Scientist: The target is a RING-type domain-containing protein from Dreissena polymorpha: MKIQGTDEDSDQISQNCFHGDPITENQRLKSLLLCMRCKSKEANVLFLPCAHHRMCTECARGIEKCPVCQQTIQTSVQTFLT

The starting nanobody, numbered sequentially like the target, is: QVQLQESGGGLVQAGGSLRLSCAASRSLSSGAVWNWYRQPPGMQRELVATIDDNIPIYYADSVKGRFTISRDRARNTVYLQMNSLKPEDTGVYYCNAIVIYRGYGYAEQYWGQGTQVTVSS

The predicted pose of the binder on its target:
Amino acid sequence: MKIQGTDEDSDQISQNCFHGDPITENQRLKSLLLCMRCKSKEANVLFLPCAHHRMCTECARGIEKCPVCQQTIQTSVQTFLT
Amino acid sequence: QVQLQESGGGLVQAGGSLRLSCAASRSLSSGAVWNWYRQPPGMQRELVATIDDNIPIYYADSVKGRFTISRDRARNTVYLQMNSLKPEDTGVYYCNAIVIYRGYGYAEQYWGQGTQVTVSS
């Protein structure tokens, strides 16, 4: 299952560009790596059973329902870079 | 691309034991999160147990003290030892593995096809 979080922001400066702006695409990809709440720390908490992975440890503290899907969180797993 | 195969289900009398196995078709990363779910007749699938690496981190209240999740990394297999079985434990048991790609911002899930466990009184 993939989480699709792409927003279309078509504010392009050059009308002759046939490819997406690499800087904007890089920034969009990096935002998917960040906590959806604080947007500054990396997402490193996996919620179960829903399997959403969009929050950092600090923002996930004490929440009872997944902010993505509203399913009750039965447990969470802190993930590590590998 | 990765296939999970459960085995070990069957019919057992209340009070009995079963050990479920979930074999992966190839090695997953050491950081994979492994789960057992079950679906009782006419009910929604529920999370039963979770193991992170080799450390069990979650058991549903209904199974604590009776079920044990464990991992054999050499055999790419995760187990669910089920003791003191009750008729309420009847259902289809599914193995699930989650691989986190933090550098890519998503997780992949792999599911087995399920194995039936029936506990008669």
């Amino acid at each position: 299952m993939k989480i699709q979080g792409t927003d279309e922001d078509s504010d392009q400066i050059s009308q002759n560009c046939f490819h997406g702006d690499p800087i904007t695409e890089n920034q969009r990809l990096k935002s998917l790596l960040l906590c959806m709440r604080c947007k500054s720390k990396e997402a490193n908490v996996l919620f179960l059973p829903c399997a959403h992975h969009r929050m950092c440890t600090e923002c996930a503290r004490g929440i009872e329902k997944c902010p993505v899907c509203q399913q009750t969180i039965q447990t969470s797993v802190q993930t590590f870079l590998t | 691309q990765v296939q999970l195969q459960e085995s070990g289900g069957g019919l057992v009398q209340a009070g009995g034991s079963l050990r479920l196995s979930c074999a992966a078709s190839r090695s997953l990363s050491s950081g994979a999160v492994w789960n057992w779910y079950r679906q009782p007749p006419g009910m929604q699938r529920e999370l039963v147990a979770t193991i992170d690496d080799n450390i069990p981190i979650y058991y549903a209240d209904s199974v604590k003290g009776r079920f044990t999740i464990s991992r054999d990394r050499a055999r790419n297999t995760v187990y669910l030892q089920m003791n003191s079985l009750k008729p309420e434990d009847t259902g289809v048991y599914y193995c699930n593995a989650i691989v986190i790609y933090r550098g890519y911002g998503y997780a992949e899930q792999y599911w087995g096809q399920g194995t039936q466990v029936t506990v008669s009184s």

Colleague: All the structures and outcomes here are computed predictions, not assay measurements.

Scientist: What does G31N do in the binder's CDR1?

Colleague: Predicted binding is unchanged. Glycine makes no lasting contact, and asparagine only grazes the target's F80. The binder's Y58 gains a hydrogen bond to target Q74, with no evident benefit. The starting design remains the current lead.

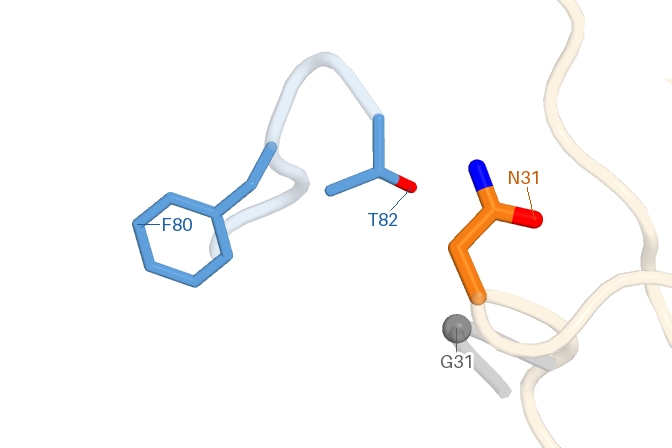
G31N near target F80 and T82, with the old side chain gray, the new one orange and target residues blue. Here and below, any dashes link polar atoms that lie close in one sampled model; only those that persist from model to model count as bonds in the text.

Scientist: And I100Q, in CDR3?

Colleague: That mutant scores below the current lead. Isoleucine rests against the target's L46, H53 and T79, whereas glutamine leaves the binder without a reliable pose. A polar amide probably suits this partly hydrophobic patch poorly.

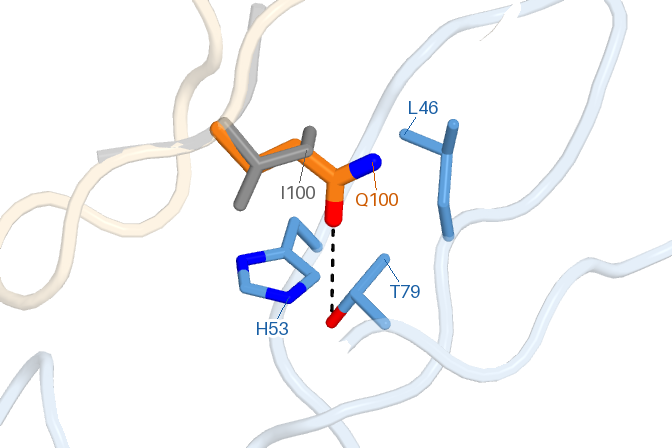
I100Q with target L46, H53 and T79.

Scientist: What about E108I, further along that loop?

Colleague: It scores about level, so it isn't kept. The glutamate has no persistent target contact to lose, though the mutant's pose is too uncertain to say what isoleucine does.

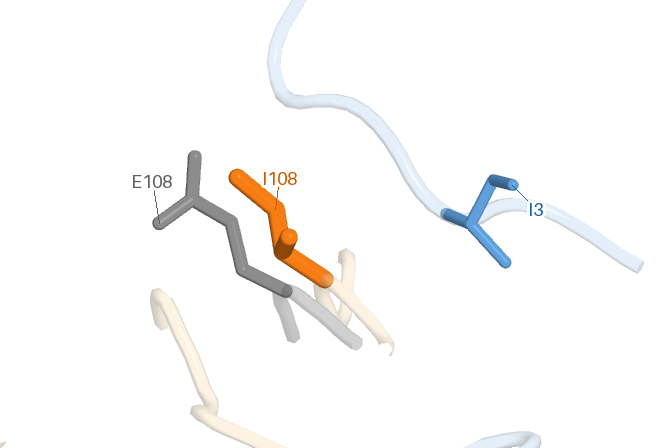
E108I with target I3.

Scientist: How does V33M fare in CDR1?

Colleague: Predicted binding is reduced. Valine sits against L46 and V77 on the target's strands. Methionine is also hydrophobic but may be too long for that space, although there is no dependable pose to confirm it.

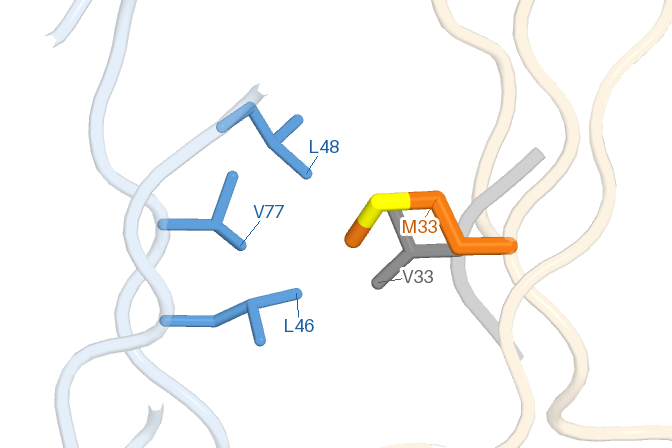
V33M with target L46, L48 and V77.

Scientist: In CDR2, what happens with Y58T?

Colleague: It scores below the current lead. The tyrosine lies against the target's strand residues Q74 and T75. The threonine mutant cannot be placed with confidence, and I suspect its short side chain covers too little of that surface.

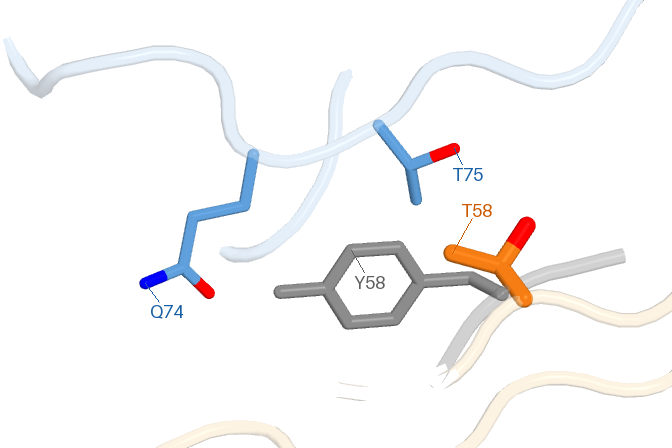
Y58T laid onto the earlier design's pose, with target Q74 and T75.

Scientist: And Y58S?

Colleague: Predicted binding is reduced here too, again with an uncertain pose. Serine and threonine both keep a hydroxyl, so that group alone seems unable to replace tyrosine's reach toward target Q74 and T75.

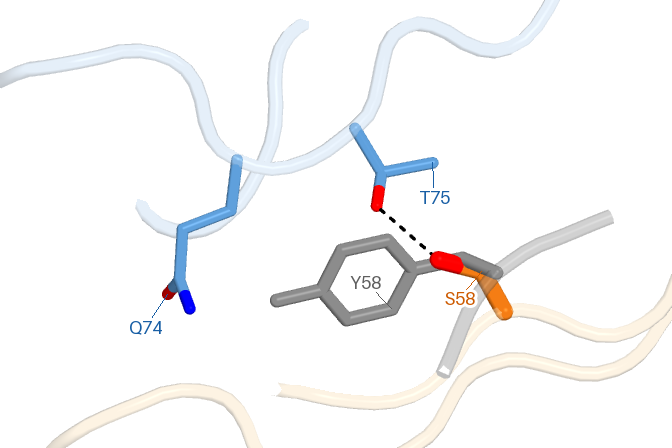
Y58S with target Q74 and T75.

Scientist: What does A107P do in CDR3?

Colleague: It scores far above the current lead and takes its place. Alanine has no stable contact, while proline nestles against the target's L46 and H53. Its ring probably adds hydrophobic surface and stiffens the loop. The binder's R102 also gives up its salt bridge to target E42 and its contact with H53, and gains a hydrogen bond to the backbone of target T82.

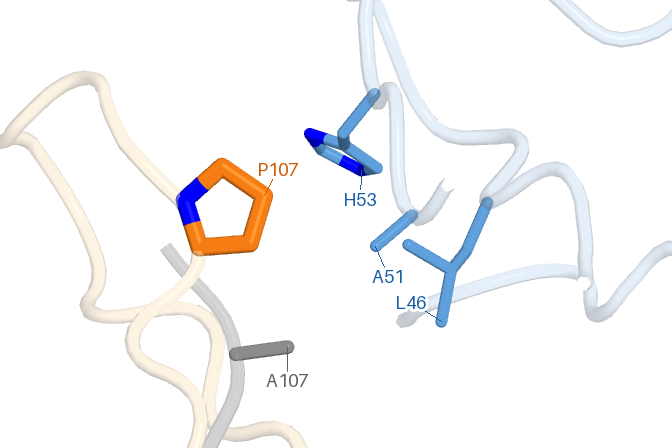
A107P with target L46, A51 and H53.

Scientist: On that background, what about Y58M/R102L, in CDR2 and CDR3?

Colleague: Predicted binding is unchanged, and neither change is kept. Methionine still reaches target Q74 and T75, suggesting that a ring isn't essential. Leucine loses arginine's hydrogen bond to target T82 but leans on L81 and T82. The binder's framework L47 also gains a backbone hydrogen bond to target Q74. Gains and losses could be cancelling.

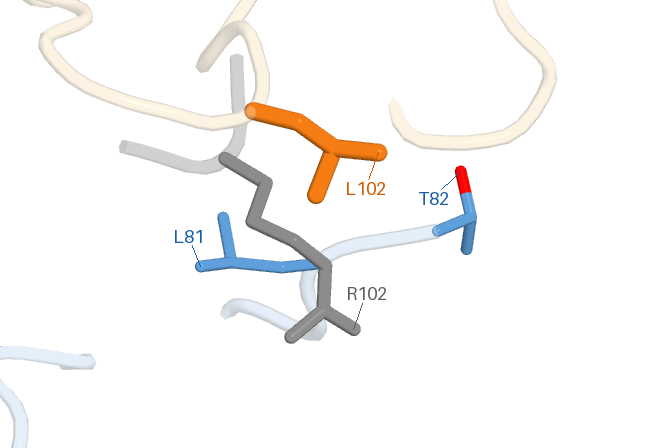
R102L with target L81 and T82.

Scientist: How about Y58I alone?

Colleague: That scores far below the current lead. Isoleucine keeps contact with target T75 but loses Q74. Being hydrophobic is apparently not enough, and a side chain that branches near the backbone may be the wrong shape to span both.

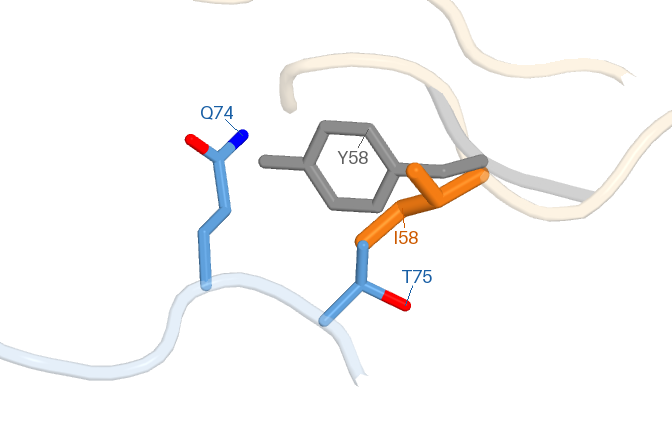
Y58I with target Q74 and T75.

Scientist: Back in CDR3, what does I100S give?

Colleague: Predicted binding is sharply reduced. Isoleucine's packing against target L46, H53 and T79 gives way to an unreliable pose. Together with glutamine, this suggests that the position needs nonpolar surface.

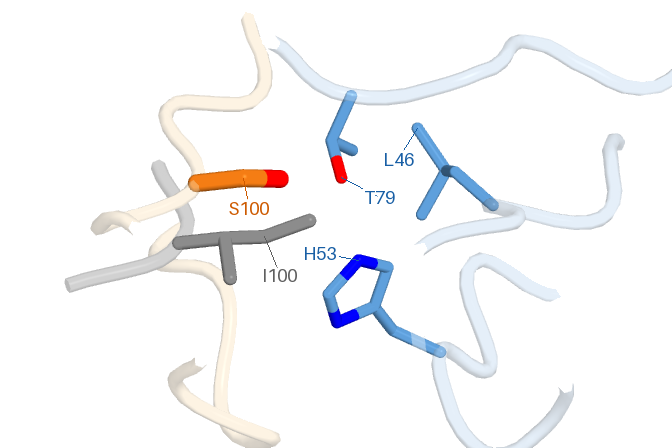
I100S with target L46, H53 and T79.

Scientist: And I57V/Y58V, side by side in CDR2?

Colleague: The pair scores far below the current lead. V57 only brushes target V77, where isoleucine fits snugly, and V58 holds target T75 but loses Q74. The binder's V33 and T50 also lose contact with target V77 and L48, respectively. The loss of Q74 echoes Y58I, but neither change is isolated here.

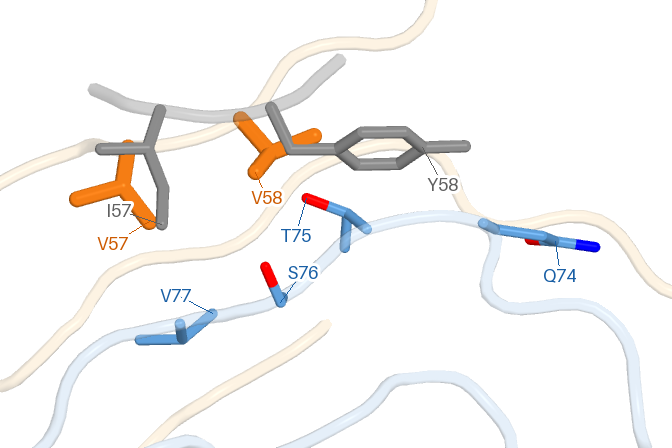
I57V/Y58V with target Q74, T75, S76 and V77.

Scientist: What comes of Y106F in CDR3?

Colleague: It scores about the same and isn't adopted. Phenylalanine keeps tyrosine's contact with L32 on a target helix but cannot hydrogen-bond to target R28. The bond from binder R102 to target T82 also disappears, so both bonds look dispensable.

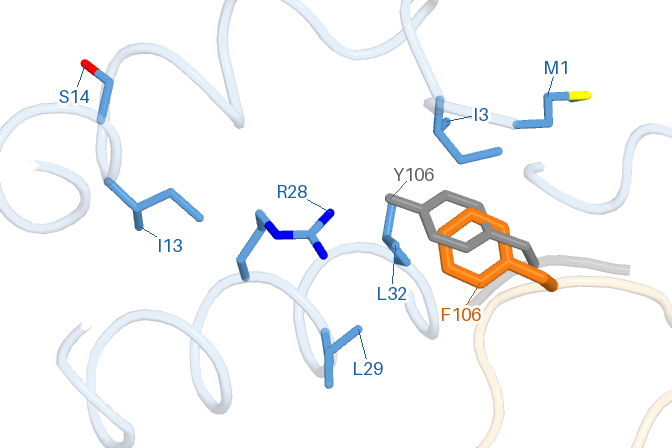
Y106F with nearby target residues, including R28, L29 and L32.

Scientist: And R102Q/Y106Q, in the same loop?

Colleague: Predicted binding is unchanged, so the current lead stays. Q102 preserves the hydrogen bond to the target's T82 backbone and rests on L81. Q106 loses the bond to target R28 and hardly meets L32. Neither the charge at 102 nor the ring at 106 seems essential.

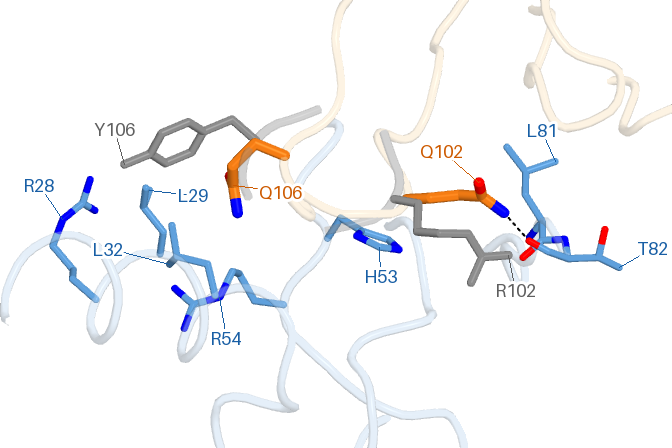
R102Q/Y106Q with nearby target residues, including R28, L32, L81 and T82.

Scientist: What about N35D in CDR1?

Colleague: The mutant scores far below the current lead. Asparagine only skims target L48, and aspartate yields no trustworthy pose. So light a contact doesn't explain the drop, though a partly buried charge beside leucine could be costly.

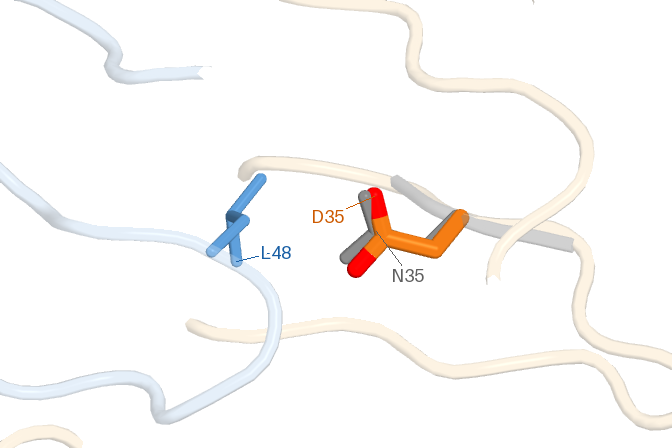
N35D laid onto the earlier design's pose, with target L48.

Scientist: How does Y58H compare?

Colleague: It scores level with the current lead and isn't carried forward. Histidine's ring covers target Q74 and T75 as tyrosine's does, which fits shape mattering more than hydrophobicity. Binder R102 loses its bond to target T82, again at no apparent cost.

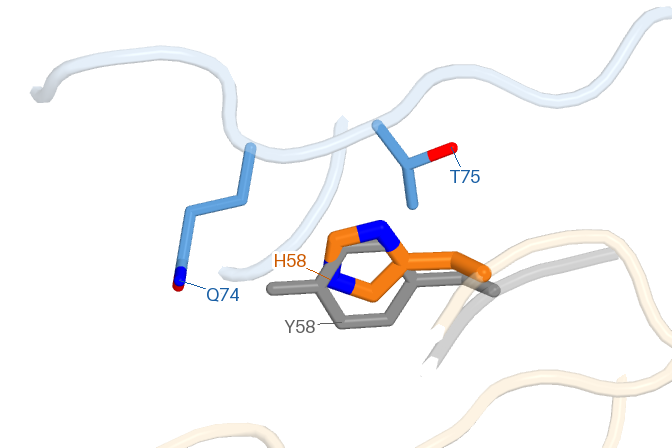
Y58H with target Q74 and T75.

Scientist: What about D52Y/Y58F, both in CDR2?

Colleague: Predicted binding is improved, and this becomes the current lead. Aspartate at 52 contacts only target V77, while tyrosine extends to T79 and F80 and hydrogen-bonds to F80's backbone. F58 retains target Q74 and T75, and binder R102 loses its bond to T82. The wider reach of Y52 is a plausible explanation, but the two changes aren't tested separately.

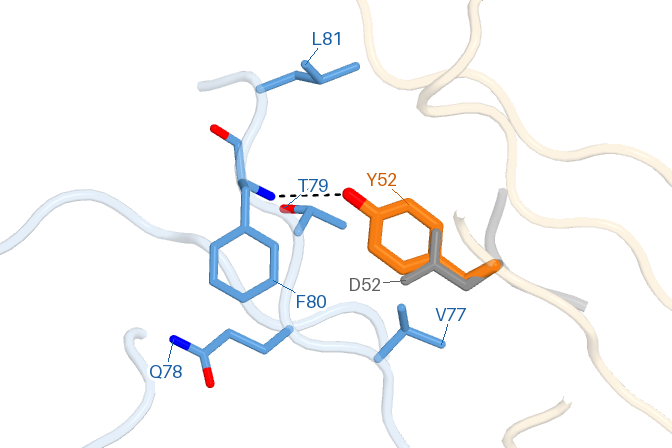
D52Y with target V77, Q78, T79, F80 and L81.

Scientist: From there, what does I100P do?

Colleague: It scores above the current lead and replaces it. Proline gives up isoleucine's contact with target L46, keeps H53 and T79, and adds a hydrogen bond from its own backbone to H53. The binder's neighbouring Y101 now rests on H53 and hydrogen-bonds to target E42 and the T79 backbone. Unlike glutamine or serine, proline stays nonpolar, and it may hold the loop in a shape that presents Y101.

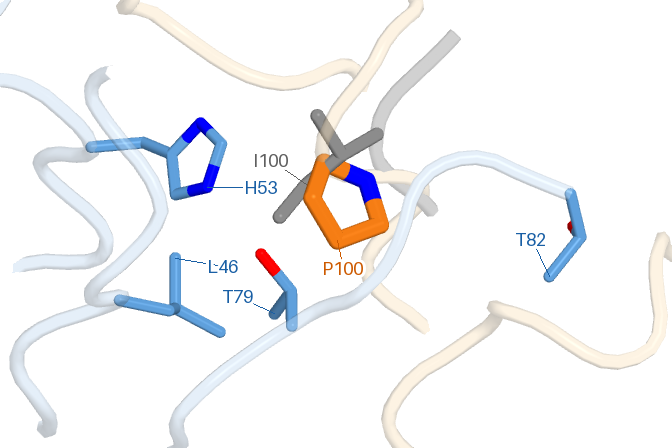
I100P with target L46, H53, T79 and T82.

Scientist: And G103Y, in the same loop?

Colleague: Predicted binding is reduced, so glycine stays. It has no consistent contact itself, and tyrosine only grazes target L29. Meanwhile the binder's P100 and G105 lose their backbone hydrogen bonds with target H53, and its Y106 leaves target H52. Glycine probably allows a turn that those contacts depend on.

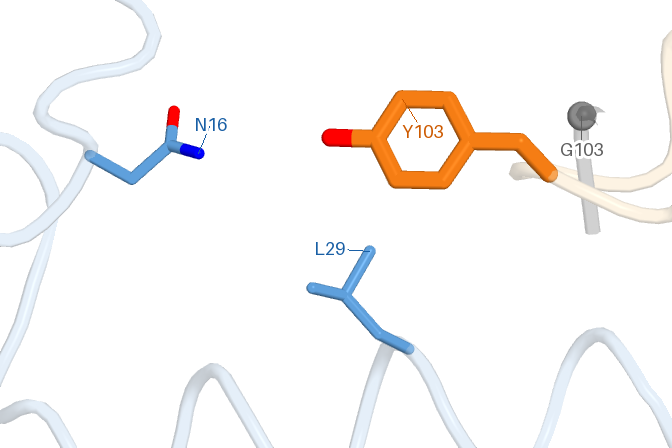
G103Y with target N16 and L29.

Scientist: Which design is best overall?

Colleague: The one carrying D52Y/Y58F/I100P/A107P. It scores far above the start, and its interface is predicted with confidence: QVQLQESGGGLVQAGGSLRLSCAASRSLSSGAVWNWYRQPPGMQRELVATIYDNIPIFYADSVKGRFTISRDRARNTVYLQMNSLKPEDTGVYYCNAIVPYRGYGYPEQYWGQGTQVTVSS

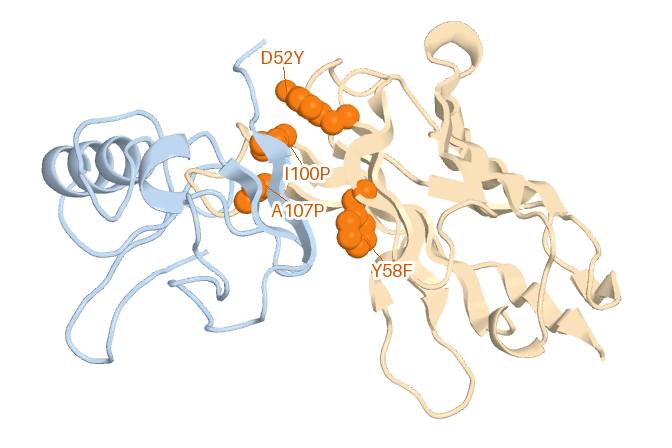
The final complex, with the target pale blue, the binder pale orange and side chains that differ from the start as orange spheres.

Scientist: So what does this target want from a binder?

Colleague: The predictions favor close, mostly nonpolar packing on its strands. Binder V33 and I98 meet target L46, T50 meets L48, and V33 and I57 meet V77. Tyrosine at binder position 52 extends that cover to target T79 and the F80 backbone. Position 58 suits a ring or a long side chain spanning target Q74 and T75, such as tyrosine, phenylalanine, histidine or methionine.

They also favor a CDR3 shaped around target H53, with prolines at 100 and 107, glycine at 103, and backbone hydrogen bonds from P100 and G105. Aromatic side chains complete it: binder Y101 lies against target H53, T79, F80 and L81, and Y104 against the helical L29, L32 and L33. Binder positions 31, 102, 106 and 108 look tolerant of the changes tried.

They disfavor polar side chains at binder position 100, small or beta-branched ones at 58, methionine at 33, aspartate at 35 and tyrosine in place of G103.